# Exploring a nanobody interface with SsaALP

The nanobody studied here covers a helical stretch, several strands and a neighbouring loop on the peptidase C51 domain of SsaALP, a probable autolysin from Staphylococcus aureus. This surface mixes charged groups with aromatic and aliphatic side chains.

Target sequence: TPTATTGSNGNASSFNHQNLYTAGQCTWYVFDRRAQAGSPISTYWSDAKYWAGNAANDGYQVNNTPSVGSIMQSTPGPYGHVAYVERVNGDGSILISEMNYTYGPYNMNYRTIPASEVSSYAFIH

Starting nanobody: QLQLVESGGGLVQAGGSMRLSCAASRNVGSYDVGWHRQAPGKQRELVAKIYIGFINYADSVKGRFTISRDNTKNTVYLQMNSLKVEDTAVYYCAAFDPRRAEYYWGQGTQVTVSS

In silico complex, binder last:
């Protein structure tokens, strides 16, 4: 069981080391992955489809350009989906890591997103 | 570059236990490290993997096998309990660095489960 410590880098109100997203879901994975990378995010952004808007309200940069460590948000289905950008390739494609996309809850996978599709997604930095 | 050396394989009776080790030549704490196996006449399949703190198991081994990591020894373990004849295979350690999109494989260790 992770021990919560309120992390702070001057951006205090939205950060919480305790992960309140539903375990095994894409949001839960991305929260922990961002924390591991030293770029924590809010545990209160709700369903994945709301993350870009909620991130913007919390002062995060949101655009259509990926960077390593950014969150790719898409809107499939009723809840949306989020993934973590592991690599941006020289041809403009990206490698993402994600959970509960292909193999159900708790199952992480990688996908390569073709350059032709990248601009159709939101990226939270 | 990165070298992976598996050990701990051998012959074991069905219902028994065995622990495999994958010793890495340098720190792999940021890598996706996994165990794959290949039985005679079958395709190589993922058995278990660990990435940072995230662990996945194949359905066929869930509840029987446990993957763990000791970063002070640069070693990833596969504890295999309640072994079945169907678990007989060559077991390979693999490491993937997603930042470089690079895979590294060990040479494998034989596990034989006799009835």

The binder's CDR2 loop meets the target's helix around Tyr29 and Arg33 and reaches to Met108. CDR1 touches target Tyr110, while CDR3 lies over target Glu86, Arg87, Leu95 and Tyr110. All structures and effects on binding are computed, not measured.

## 1. Tyr51Phe + Tyr103Phe

Binder Tyr51, in CDR2, hydrogen-bonds to target Arg33 and Glu86; Tyr103, in CDR3, makes no lasting contact. Checked in silico, the pair looks like a wash and is not kept. Phe51 loses the hydrogen bonds but still rests against target Arg33, Glu86 and Met108, so the ring may matter more than its hydroxyl.

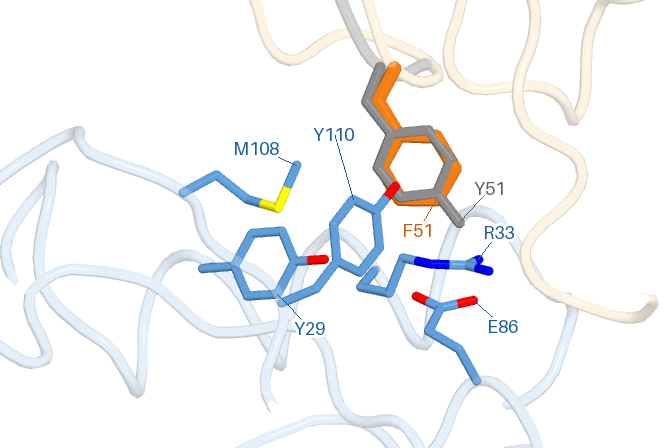
Tyr51Phe, old side chain gray and new orange, with target Tyr29, Arg33, Glu86, Met108 and Tyr110 in blue. These views use one predicted model apiece and draw its polar contacts as dashes; the text follows the consensus of the predictions, so the two can differ.

## 2. Pro98Tyr

Binder Pro98, in CDR3, sits against target Glu86 and Tyr110. This variant's predicted affinity is far lower than the starting design's. No reliable pose emerges; tyrosine may be too large, or the loop may need proline's rigidity.

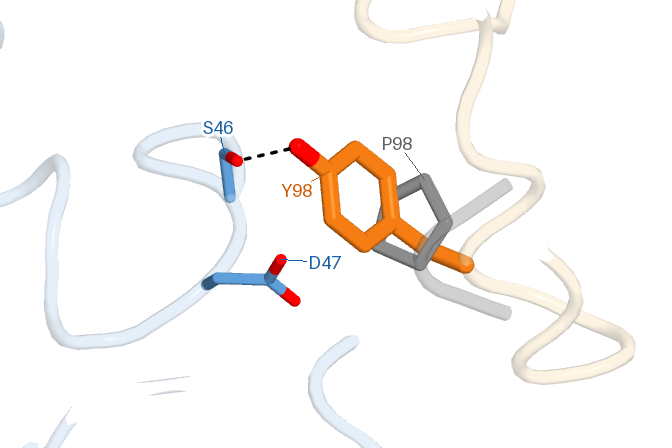
Pro98Tyr with target Ser46 and Asp47, the old binder overlaid on the new pose.

## 3. Ile52Gly + Phe54Tyr

In CDR2, Ile52 touches target Arg33 and Gln36, and Phe54 lies against target Trp28, Tyr29, Asp32 and Met99. If we introduce both mutations, we can expect much looser binding. The binder's placement becomes uncertain. Either the lost side chain or the added hydroxyl could disturb packing.

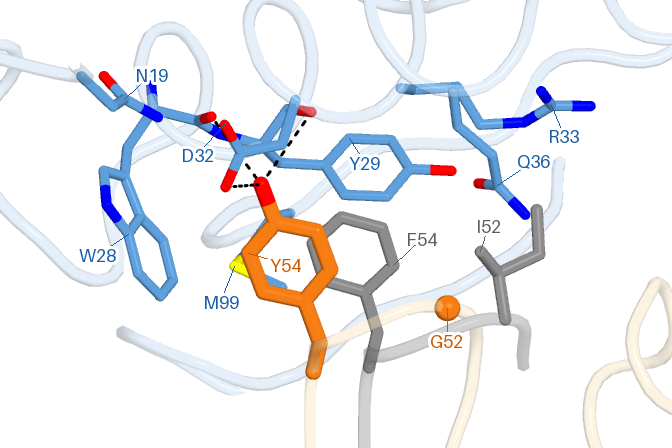
Ile52Gly + Phe54Tyr with target Asn19, Trp28, Tyr29, Asp32, Arg33, Gln36 and Met99.

## 4. Asn56Thr + Arg99Tyr

CDR2's Asn56 hydrogen-bonds to target Asn107 and the backbone of Tyr106 and Met108. The backbone of CDR3's Arg99 bonds to target Arg87. Per the model, the pair probably impairs recognition severely. No dependable contacts can be read, though threonine may be unable to reproduce asparagine's bonds.

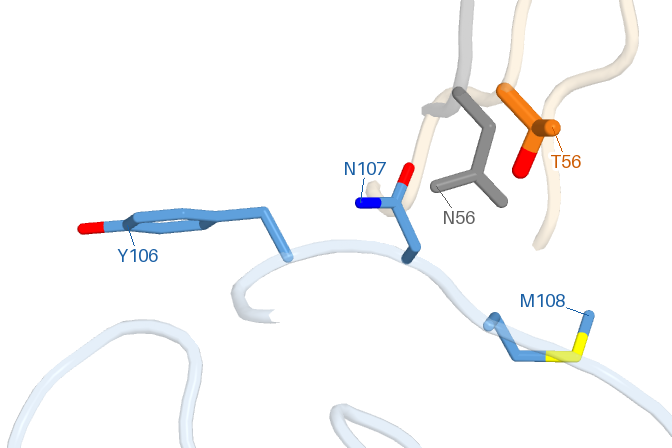
Asn56Thr with target Tyr106, Asn107 and Met108.

## 5. Ser30Asp + Arg99Ser

Ser30, in CDR1, has no stable target partner, and binder Arg99 bonds through its backbone. The pair is predicted to be a wash, so the starting design stays. Ser99 retains the bond to target Arg87, suggesting that the long side chain at binder position 99 is dispensable.

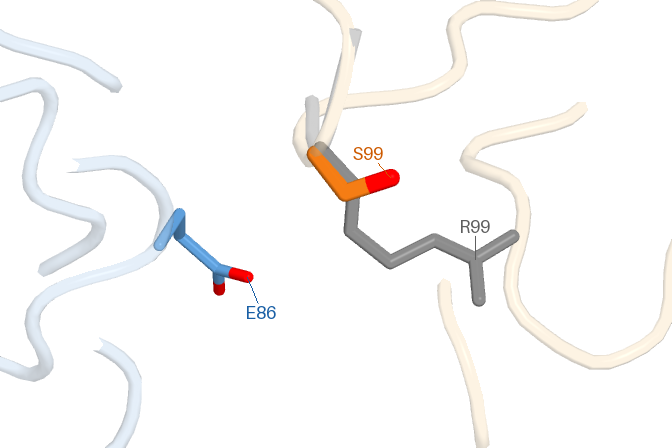
Arg99Ser with target Glu86.

## 6. Pro98Leu

Leucine replaces the binder proline beside target Glu86 and Tyr110. According to the structural model, this greatly decreases binding and leaves no trustworthy pose. Since tyrosine fares similarly, proline's compact shape or backbone constraint probably matters more than hydrophobicity.

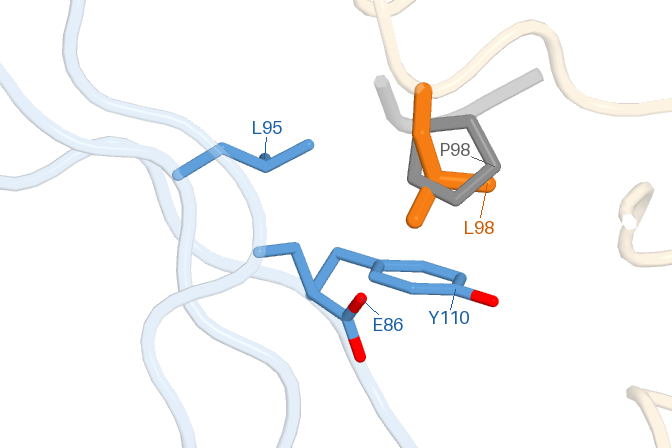
Pro98Leu with target Glu86, Leu95 and Tyr110.

## 7. Asp32Ile + Phe54Arg

The binder's Asp32, in CDR1, hydrogen-bonds to target Tyr110, while its Phe54 leans on the helix. Checked in silico, this looks like a downgrade. In a different pose, Ile32 touches target Ala56 and Asn57, and Arg54 forms a hydrogen bond with target Asn54 and a salt bridge with Asp58. These apparently cannot make up for the original contacts.

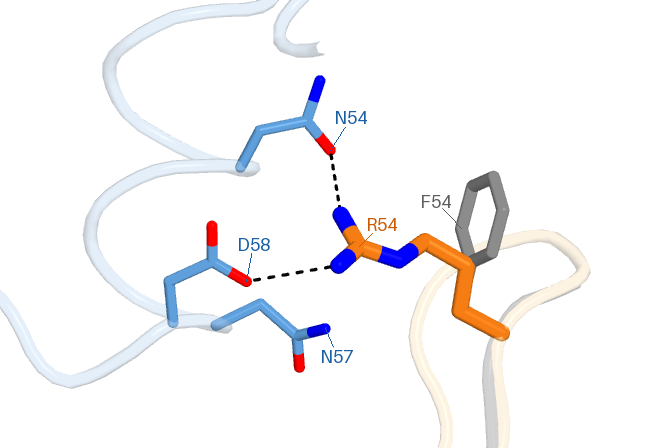
Phe54Arg with target Asn54, Asn57 and Asp58, the old binder overlaid on the new pose.

## 8. Lys49Trp

Lys49, in CDR2, only grazes target Met108 and Tyr110. The variant's computed affinity is far lower, and its pose is unresolved. A bulky indole may not fit where flexible lysine does.

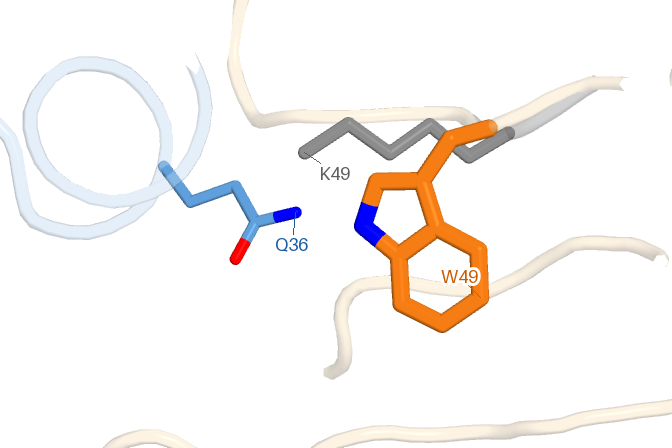
Lys49Trp with target Gln36, the old binder overlaid on the new pose.

## 9. Phe54Tyr + Pro98Leu

Binder Phe54 contacts the target's helix, and Pro98 its strands. If we mutate both, the model predicts much looser binding, with no settled pose. Pro98Leu alone produces a large loss, so this says little about Tyr54.

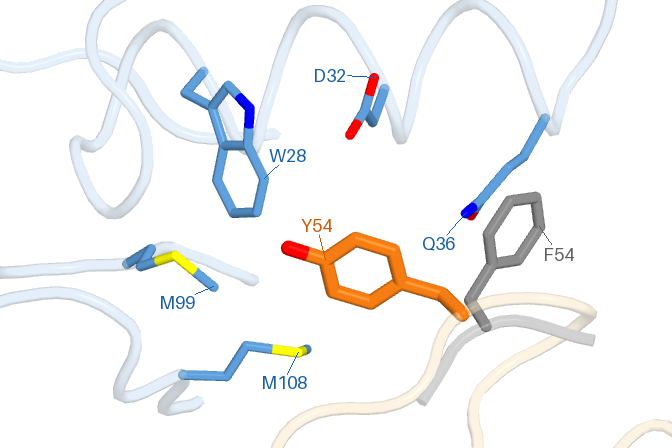
Phe54Tyr with target Trp28, Asp32, Gln36, Met99 and Met108, the old binder overlaid on the new pose.

## 10. Ile52Asp + Asn56Ser

Binder Ile52 meets target Arg33 and Gln36, while Asn56 bonds to target residues 106 to 108. Per the model, recognition probably suffers greatly. The complex is too uncertain to interpret, but lost nonpolar packing and shorter hydrogen-bonding reach could both contribute.

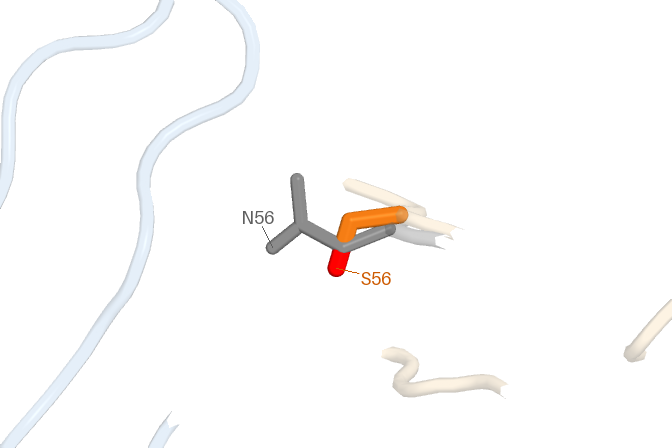
Asn56Ser, the old binder overlaid on the new pose, with no target residue near enough to draw.

## 11. Asn56Ile + Pro98Asp

These mutations replace the binder's amide beside target Asn107 and its proline beside target Glu86. The prediction is a major setback, without a credible pose. Isoleucine's side chain cannot hydrogen-bond, and aspartate might repel Glu86; either could be responsible.

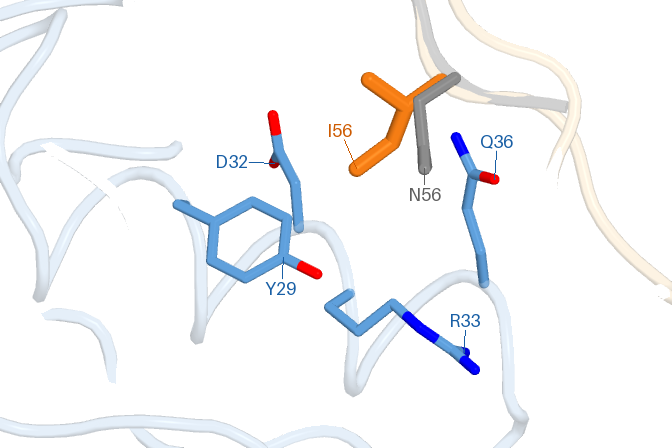
Asn56Ile with target Tyr29, Asp32, Arg33 and Gln36, the old binder overlaid on the new pose.

## 12. Phe54Trp + Arg99Ser

Binder Phe54 touches target Trp28, Tyr29, Asp32 and Met99, and Arg99 bonds to target Arg87. According to the structural model, the pair increases binding, making this the best design so far. Both mutations carry forward.

Trp54 exchanges target Trp28 for Arg33, and Ser99 keeps the backbone bond. Binder Tyr51 stops packing against Arg33, and Asn56 loses its bond to target Tyr106. The larger ring may cover the helix better, although Phe54Trp is not tested alone.

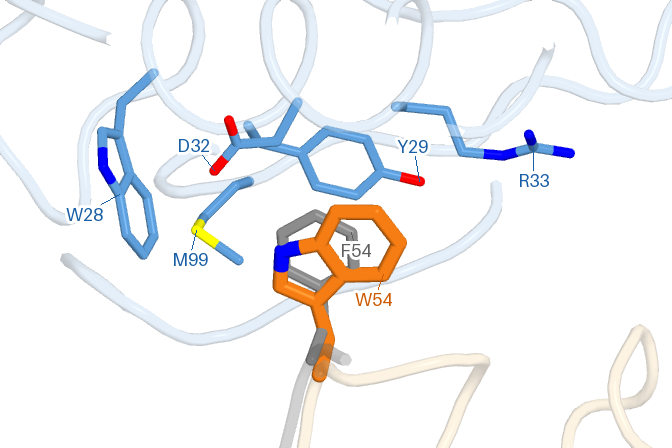
Phe54Trp with target Trp28, Tyr29, Asp32, Arg33 and Met99.

## 13. Asn56Ser

Binder Asn56 now hydrogen-bonds to the backbone of target Met108. Checked in silico against design 12, serine looks like a downgrade and is dropped. It merely brushes target Tyr106, Asn107 and Met108, probably being too short to make the bond.

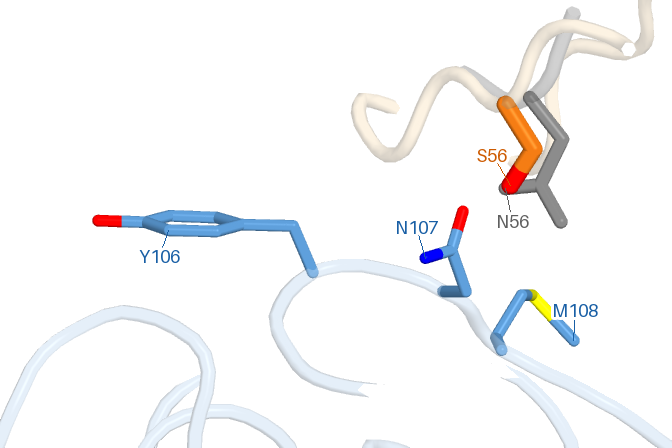
Asn56Ser with target Tyr106, Asn107 and Met108.

## 14. Gly53Gln + Ala101Glu

CDR2's Gly53 has no consistent contact, and CDR3's Ala101 scarcely reaches target Arg87. Predicted affinity is higher than for the best design so far, and both mutations are kept. Gln53 lightly touches target Asp32, while Glu101 lies against Arg87 and forms a salt bridge. The backbone bond to Arg87 shifts from binder Ser99 to Pro98. Charge pairing is a plausible explanation, but neither mutation is isolated.

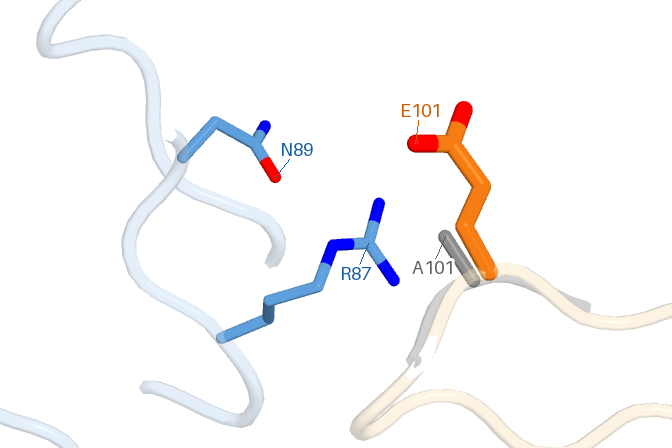
Ala101Glu with target Arg87 and Asn89.

## 15. Ile52Tyr + Trp54Asp

Binder Ile52 touches target Arg33 and Gln36; Trp54 spans target Tyr29, Asp32, Arg33, Met99 and Met108. If we introduce this pair, we can expect far looser binding, so design 14 stands. No convincing pose is found, perhaps because a broad ring gives way to a negative charge near target Asp32.

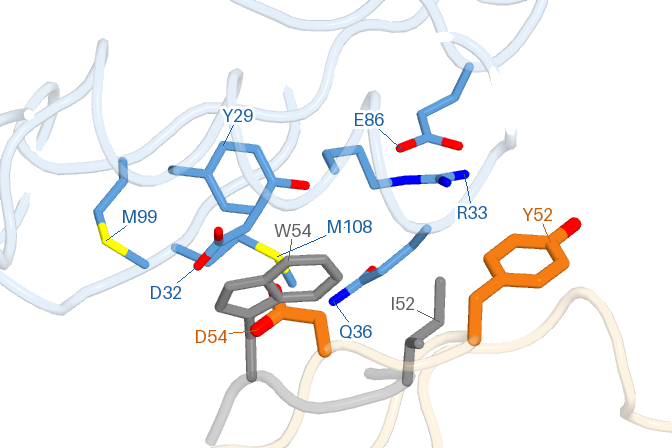
Ile52Tyr + Trp54Asp with target Tyr29, Asp32, Arg33, Gln36, Glu86, Met99 and Met108.

## 16. Ile52Tyr

Here only binder Ile52, beside target Arg33 and Gln36, changes. Ile52Tyr is likely a slight improvement in the model and is kept. Tyr52 contacts only Gln36, binder Glu101 gains contact with target Leu95, and the backbone bond to Arg87 returns to binder Ser99. These shifts do not clearly explain the gain, but the result points to Trp54Asp as the problem in design 15.

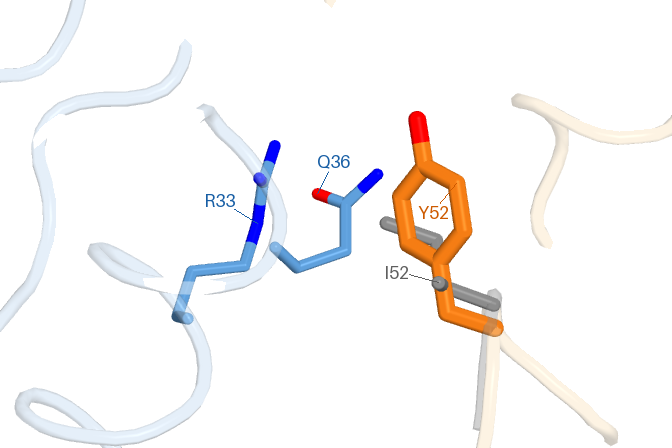
Ile52Tyr with target Arg33 and Gln36.

## 17. Asp32Leu + Ile55Glu

Binder Asp32 hydrogen-bonds to target Tyr110, while CDR2's Ile55 makes no persistent contact. Per the model, the pair probably impairs recognition severely, and it is discarded. Leu32 touches Tyr110 without bonding. Despite new contacts elsewhere, binder Asn56 loses its bond to target Met108, and Pro98 its contact with target Glu86. Together with design 7, this suggests that position 32 needs a polar group, though both designs include a second mutation.

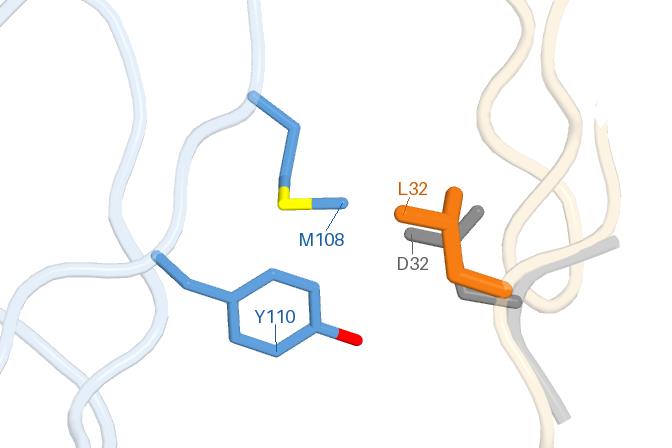
Asp32Leu with target Met108 and Tyr110.

## What the predictions favor

The best design overall is design 16, carrying Ile52Tyr + Gly53Gln + Phe54Trp + Arg99Ser + Ala101Glu. It is predicted to bind far better than the start, with moderate confidence in its interface.

Final nanobody: QLQLVESGGGLVQAGGSMRLSCAASRNVGSYDVGWHRQAPGKQRELVAKIYYQWINYADSVKGRFTISRDNTKNTVYLQMNSLKVEDTAVYYCAAFDPSREEYYWGQGTQVTVSS

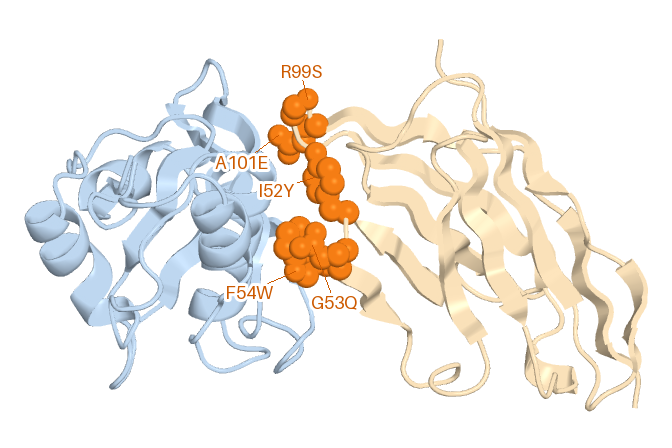
The final complex, target pale blue and binder pale orange, with side chains that differ from the start as orange spheres.

Against the target's helix, the predictions favor aromatic binder residues: tryptophan at 54, tyrosine slightly over isoleucine at 52, and a ring at 51 whose hydroxyl appears optional. They favor keeping binder Asn56 for the backbone of target Met108 and, less certainly, binder Asp32 for target Tyr110.

Over the strands, they favor binder Pro98, alongside the unvaried Phe96 that covers target Leu95 and Tyr110. Binder position 99 bonds through its backbone, so serine suffices. Glu101 is favored together with Gln53, although the final model shows it against target Leu95 without the earlier salt bridge.

The changes to avoid in the binder, by these predictions, are replacing Pro98, shortening Asn56, putting tryptophan at 49, and probably placing a charge at 54 or an aliphatic side chain at 32.